# Design review: a nanobody against a bacterial phosphatidylinositol kinase

## The starting interface

The starting design was a nanobody seated against a short helix and neighbouring loops of a bacterial phosphatidylinositol kinase. All structures and binding changes described here were predicted, not measured.

Target sequence: MRSARILNHGQVAGLLEELLDGTFRFSYDPMYLASDKPPISLTLPKSEGPFVAPTLFPYFFGLLSEGSARELQVQTLNIDEDDTFGLLVATGEDTVGSVSIERLT

Starting binder: EVQLQESGGGLVQAGGSLRLSCAASGSLKDYALTGWYRQAPGKQREVVAVILSSGVIDYVDSVKGRFTISRDNAKNTVYLQMNSLKPEDTAVYYCNVRPFGNFSPQEWGKGTLVTVSS

The two are predicted to dock like this:
């Protein structure tokens, strides 16, 4: 199981997990739920969760590099092209918009 | 719709304890989140402690181990037990409830002043 902390404007927003069976789980941080900050995506509304999906959630998938840039990233970083969690963590360390991603495990 | 009334604030010396209560005019069990917030003079209101409808509890780091949130659904009351108080805990404390959903209106109490002297 791999996990990453999702931050919005430097504040912890939630936890993204890739389970052993390859499913993904996202949960908002309780303090973020109590804040007036917006949800990270309209498709992931602020609720107690967890959200569960068989593949990486669309919002996070949209943060990944595409086409030849993704192919170069795969080769340069030695990450499997199907490893969307690994690609997300590698890409998300350099903030995209207001959201940043910090690998925990 | 629900009305919230805080009580239990006051003046206390550093290291002391206070217990805040928030009485609700209706059922608290119908809300997704109940929490305590505080606002010190000249600062923005901040989240102190929350309890989710599932029973999950969390705190801002500065009060962990010192403050305890609890809820009594039969009495429609939420509490904040504050121990080992510090001068930086001085603020007006508010209770708040949030319904399910991102855009549903939340309800605030009127606040109770806590002053911690050094």
């Amino acid at each position: 199981m791999r996990s990453a902390r999702i931050l919005n404007h430097g504040q912890v927003a939630g936890l993204l997990e890739e389970l052993l069976d390859g499913t993904f789980r996202f949960s908002y941080d309780p303090m973020y739920l109590a804040s007036d900050k917006p949800p990270i995506s309209l498709t992931l509304p602020k609720s107690e969760g967890p959200f569960v999906a068989p593949t990486l959630f669309p919002y996070f998938f949209g943060l990944l590099s595409e086409g030849s840039a993704r192919e170069l990233q795969v080769q340069t970083l030695n990450i499997d092209e199907d490893d969307t969690f690994g690609l997300l963590v590698a890409t998300g360390e350099d903030t995209v918009g207001s959201v940043s991603i910090e690998r925990l495990t | 719709e629900v009305q919230l009334q805080e009580s239990g604030g006051g003046l206390v010396q550093a290291g002391g304890s206070l217990r805040l209560s928030c009485a609700a005019s209706g059922s608290l069990k119908d809300y997704a989140l109940t929490g305590w917030y505080r606002q010190a003079p000249g600062k923005q209101r901040e989240v102190v402690a929350v309890i989710l409808s599932s029973g999950v509890i969390d705190y801002v780091d500065s009060v962990k181990g010192r403050f305890t949130i609890s809820r009594d659904n039969a009495k429609n009351t939420v509490y904040l037990q504050m121990n080992s108080l510090k001068p930086e805990d001085t603020a007006v404390y508010y209770c708040n409830v949030r319904p399910f959903g991102n855009f549903s209106p939340q309800e605030w109490g009127k606040g109770t002043l806590v002053t911690v002297s050094s």

Numbering is sequential along each chain, not an antibody scheme, and residues are the binder's unless called the target's.

Leu33, Val47, Val50, Leu52 and Asp58 covered the helical patch of target Pro30, Met31, Leu33 and Ala34. Tyr37 and Arg98 hydrogen-bonded to the backbone of target Ala34. On one flank, Ser53 and Ser54 hydrogen-bonded to target Glu48. On the other, target Asp36 formed a salt bridge with Arg98 and a hydrogen bond with Gln106.

## CDR1 and CDR2 around target Glu48

Trial 1 changed the binder by Ala32Leu, and predicted binding improved. Alanine had only grazed target Glu48, whereas leucine packed against target Ser47 and Glu48, probably thanks to its longer reach. Leu52 also gained contact with target Leu33. The substitution was carried forward.

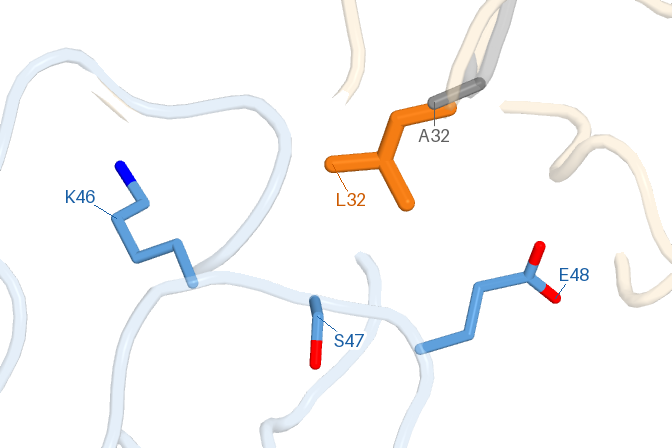
Ala32Leu beside target Lys46, Ser47 and Glu48, with the old side chain gray, the new one orange and target residues blue. The close-ups each come from a single predicted structure, whose polar contacts are dashed; a bond that most other predictions lack is treated as absent in the text.

In trial 2, Leu32Arg/Ser54His appeared to leave modelled affinity far below that of the best design so far. Arg32 touched target Ser47 but not Glu48, and Leu52 lost target Pro30. His54 kept both hydrogen bonds to target Glu48, so lost packing may have mattered, though neither substitution was tested alone.

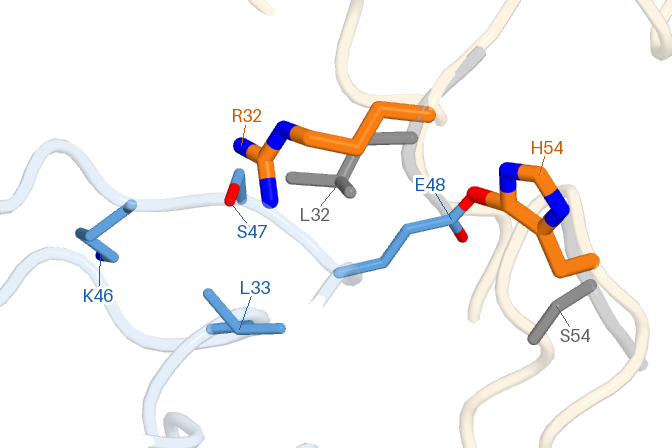
Leu32Arg/Ser54His with target Leu33, Lys46, Ser47 and Glu48.

A note on trial 3, Leu52Phe: computed binding went down. Leucine had nestled among target Pro30, Leu33 and Glu48, while phenylalanine met target Leu15 in a different pose. The ring was probably too bulky for the original site.

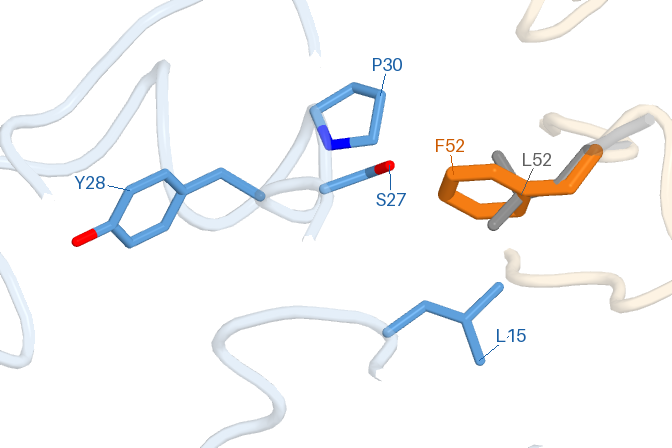
Leu52Phe near target Leu15, Ser27, Tyr28 and Pro30, with the old binder laid onto the new pose.

My read on trial 4, Ser54Gly, was a large expected loss in affinity. Serine had held target Glu48 through both backbone and side chain, and the variant could not be placed reliably. Losing the hydroxyl and loosening the loop could both have contributed.

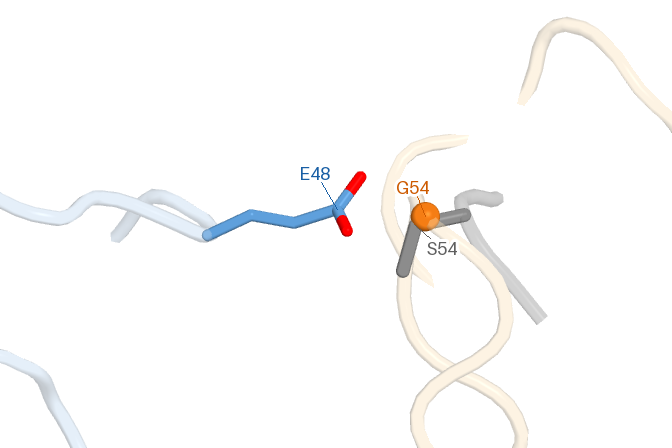
Ser54Gly near target Glu48, with the variant laid onto the earlier pose.

Trial 5 introduced Leu52Tyr, and what followed was a large impairment in predicted binding. No dependable pose emerged, again suggesting that leucine's niche among target Pro30, Leu33 and Glu48 did not suit an aromatic ring.

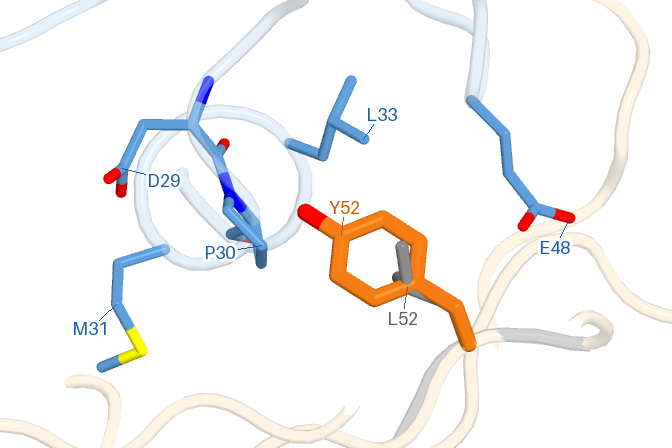
Leu52Tyr near target Pro30, Leu33 and Glu48, with the variant laid onto the earlier pose.

## CDR3 and CDR2 along the target loops

In trial 6, Arg98Leu/Phe100Glu seemed to leave computed affinity higher, and both were kept. Arginine's salt bridge to target Asp36 and its bonds to the target backbone disappeared, as did the Gln106 hydrogen bond, but so did a positive charge close to target Lys46. Leu98 only brushed target Leu33 and Lys46. Glu100 lightly met target Lys46 and Ser47, where phenylalanine had made no lasting contact.

Leu32, Val47 and Phe103 gained packing on target Lys46, Ser35 and Pro38, respectively. A better charge match near the target lysine may have outweighed the lost bonds, but the credit belonged to the pair.

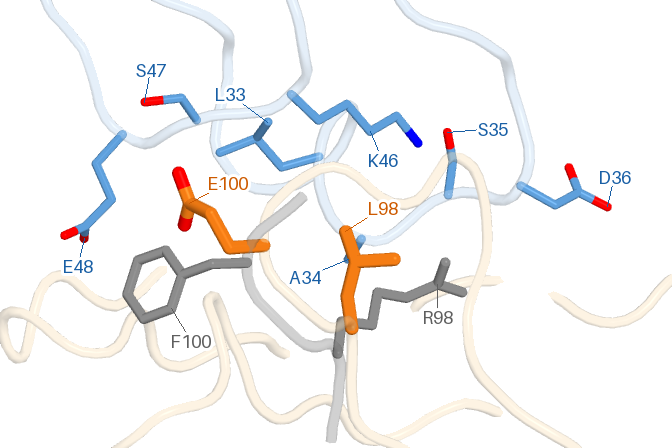
Arg98Leu/Phe100Glu with target Leu33, Ala34, Asp36, Lys46 and Ser47.

For trial 7, Ser53Gln/Ser104Gly, predicted binding went up, and both were carried forward. Gln53 gave up serine's hydrogen bond to target Glu48. Gly104 only skimmed target Ser35, Asp36 and Lys46, where serine had packed against that aspartate. Glu100 settled against target Ser47, but the contacts did not readily explain the gain.

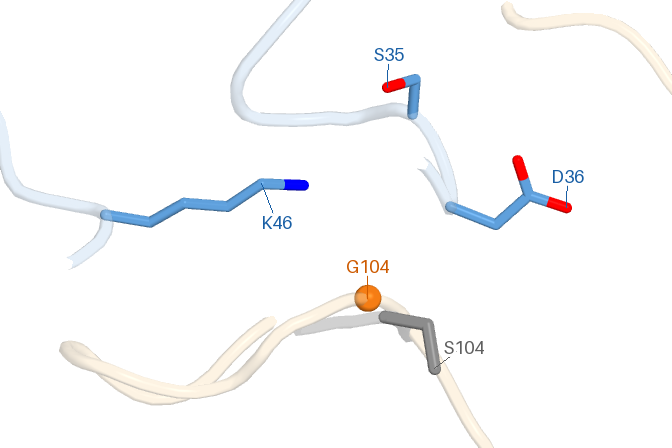
Ser104Gly with target Ser35, Asp36 and Lys46.

## The helix face and its flanks

Trial 8, Leu32Gly/Asp58Tyr, read as a large loss in modelled affinity. Glycine gave up all of leucine's packing on target Lys46, Ser47 and Glu48. Tyr58 still lay against target Pro30 and Met31 and removed a like charge near target Asp29, yet Tyr37, Val47 and Val50 each lost packing. The missing leucine was a plausible cause, though not an isolated one.

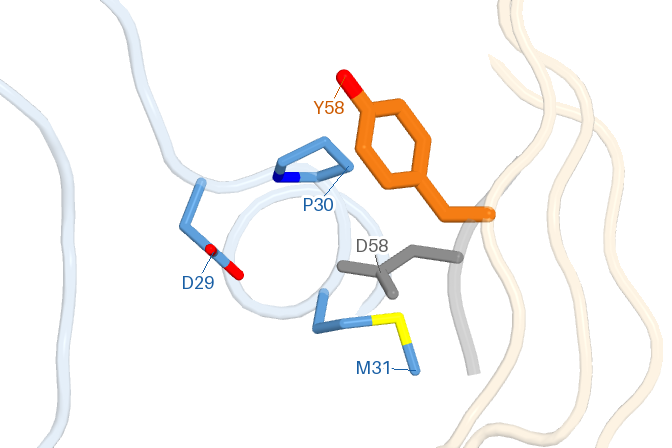
Asp58Tyr with target Asp29, Pro30 and Met31.

Trial 9 changed the binder by Leu33Phe/Leu98Trp, and predicted binding was greatly impaired. Both leucines had been near target Leu33, and the variant found no convincing placement. Two larger rings may have crowded the helix.

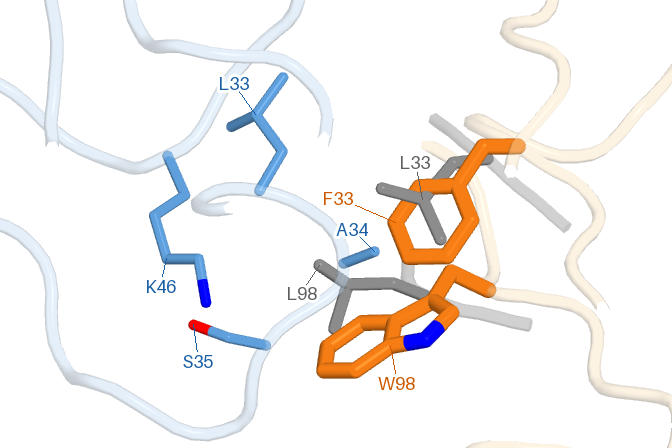
Leu33Phe/Leu98Trp with target Leu33, Ala34, Ser35 and Lys46.

It appeared that Ser54Lys/Phe103Gln, in trial 10, left expected affinity lower. Lys54 kept the backbone hydrogen bond to target Glu48 but traded the side-chain bond for packing, with no salt bridge. Gln103 lost phenylalanine's packing on target Pro38, Pro39 and Leu42, a nonpolar patch presumably ill suited to an amide, and its backbone bond to target Lys46. Asn102 picked up target Pro39, while Glu100 left target Ser47.

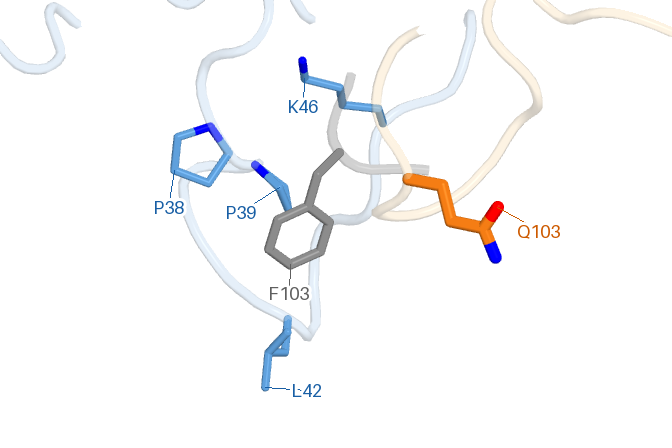
Phe103Gln with target Pro38, Pro39, Leu42 and Lys46.

A note on trial 11, Leu32Ile/Leu98Ile: computed binding fell. Ile32 only grazed the target loop that leucine had packed against, while Ile98 gained target Ala34. Val50 and Pro105 added contacts, but Val47, Leu52 and Glu100 lost some. With size and hydrophobicity nearly unchanged, side-chain branching probably mattered at one or both positions.

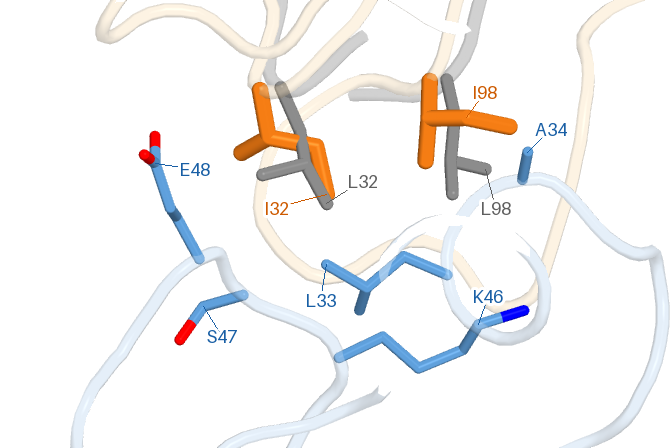
Leu32Ile/Leu98Ile with target Leu33, Ala34, Lys46, Ser47 and Glu48.

My read on trial 12, Val50Met/Leu52Arg, was a steep predicted loss in affinity. The original pair had covered target Pro30, Leu33, Ala34 and Glu48, and the variant had no trustworthy pose. Added length and a charge may have fitted this largely nonpolar site poorly.

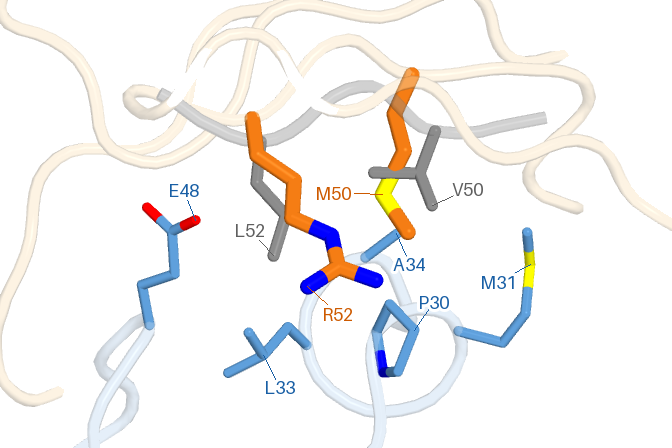
Val50Met/Leu52Arg near target Pro30, Leu33, Ala34 and Glu48, with the variant laid onto the earlier pose.

Trial 13 introduced Leu32Gln/Leu33Phe, and modelled binding suffered greatly. Gln32 exchanged part of leucine's packing for hydrogen bonds to target Ser47 and the backbone of target Glu48. Phe33 still touched target Leu33 and Ala34. However, Gly101 lost its backbone bond to target Lys46 and Glu100 left target Ser47, suggesting that the pair disturbed CDR3.

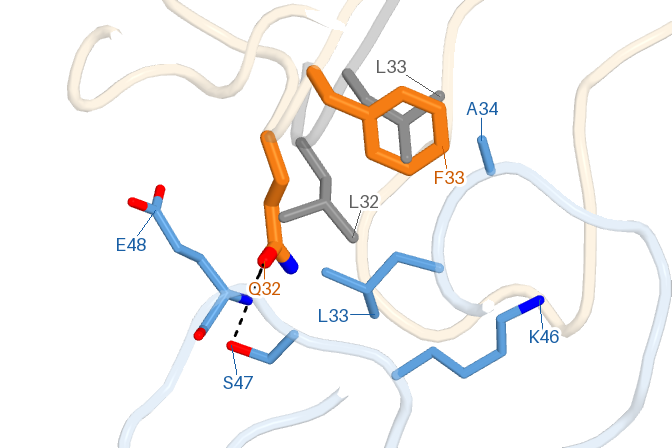
Leu32Gln/Leu33Phe with target Leu33, Ala34, Lys46, Ser47 and Glu48.

## The CDR2 turn and the CDR3 flanks

In trial 14, Ser54Thr seemed to leave predicted affinity lower. Threonine kept a side-chain hydrogen bond to target Glu48 and packed against it, and Pro105 gained target Asp36. The backbone bond at position 54 was lost, however, perhaps because the extra methyl shifted the turn.

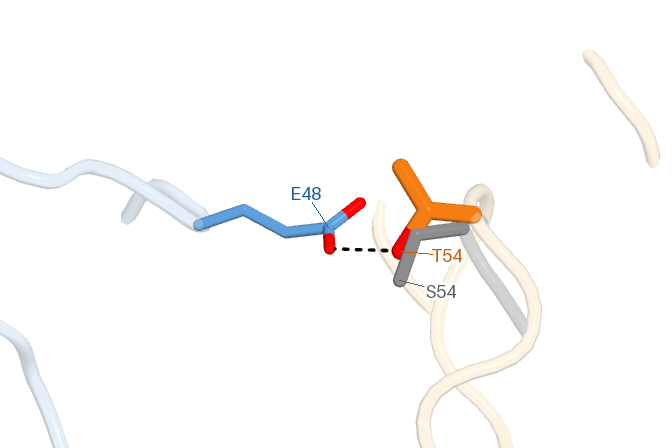
Ser54Thr with target Glu48.

For trial 15, Ser54Gly/Leu98Arg, computed binding dropped sharply. No reliable pose remained to compare with the earlier contacts. Ser54Gly alone had behaved similarly in trial 4, so this said little about restoring arginine.

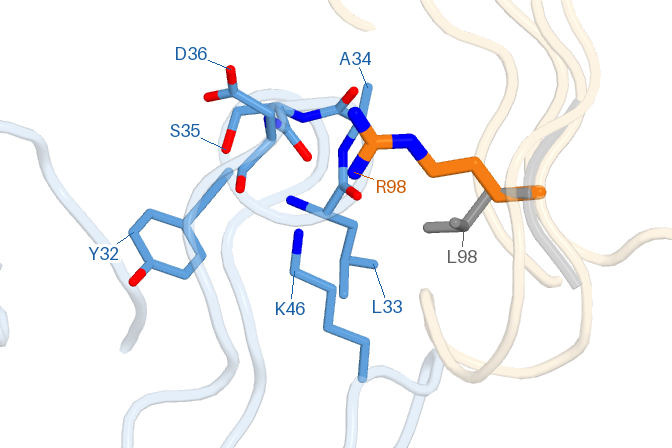
Leu98Arg near target Leu33, Ala34, Asp36 and Lys46, with the variant laid onto the earlier pose.

Trial 16, Leu52Phe/Gly104Ser, read as a large loss in expected affinity. As in trial 3, the pose changed and Phe52 met target Leu15, which pointed to the ring as a cause. Ser104 kept none of glycine's light contacts, and its share of the loss was unclear.

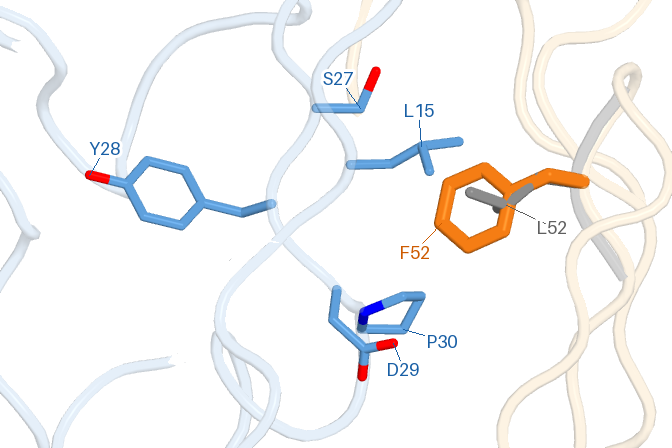
Leu52Phe near target Leu15, Ser27, Tyr28 and Pro30, with the old binder laid onto the new pose.

## The whole interface

The best design overall came from trial 7 and carried Ala32Leu/Ser53Gln/Arg98Leu/Phe100Glu/Ser104Gly. It was predicted to bind far better than the start, with a confidently modelled interface.

Final binder: EVQLQESGGGLVQAGGSLRLSCAASGSLKDYLLTGWYRQAPGKQREVVAVILQSGVIDYVDSVKGRFTISRDNAKNTVYLQMNSLKPEDTAVYYCNVLPEGNFGPQEWGKGTLVTVSS

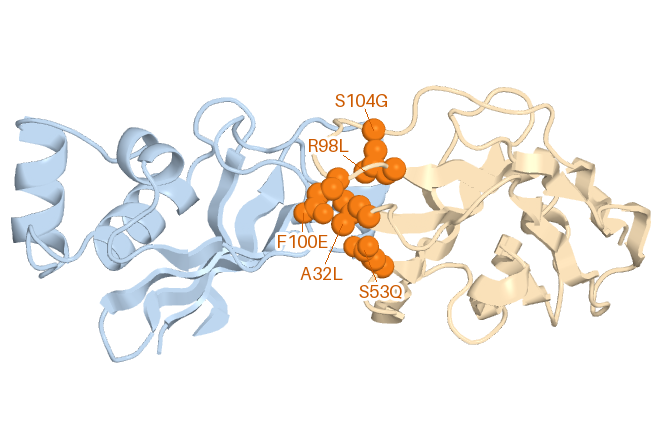
The final complex, with the target pale blue, the binder pale orange and side chains that differ from the start as orange spheres.

The predictions favored compact aliphatic side chains over the target helix, namely Leu33, Val47, Val50 and Leu52, with Tyr37 bonding to the target backbone. Along target Lys46 to Glu48, they favored leucine at 32 for packing, a small hydrogen-bonding serine at 54, and backbone bonds from Gly101 and Phe103. The ring of Phe103 also covered target Pro38, Pro39 and Leu42. Leu98 with Glu100, and Gln53 with Gly104, were supported only as pairs.

The clearest things to avoid were aromatic rings at 52 and glycine or threonine at 54. Paired trials also cautioned, less directly, against replacing Leu32, enlarging Leu33 or Val50, and making position 103 polar. Overall, the predictions favored a close fit of shape over extra bulk or additional polar bonds.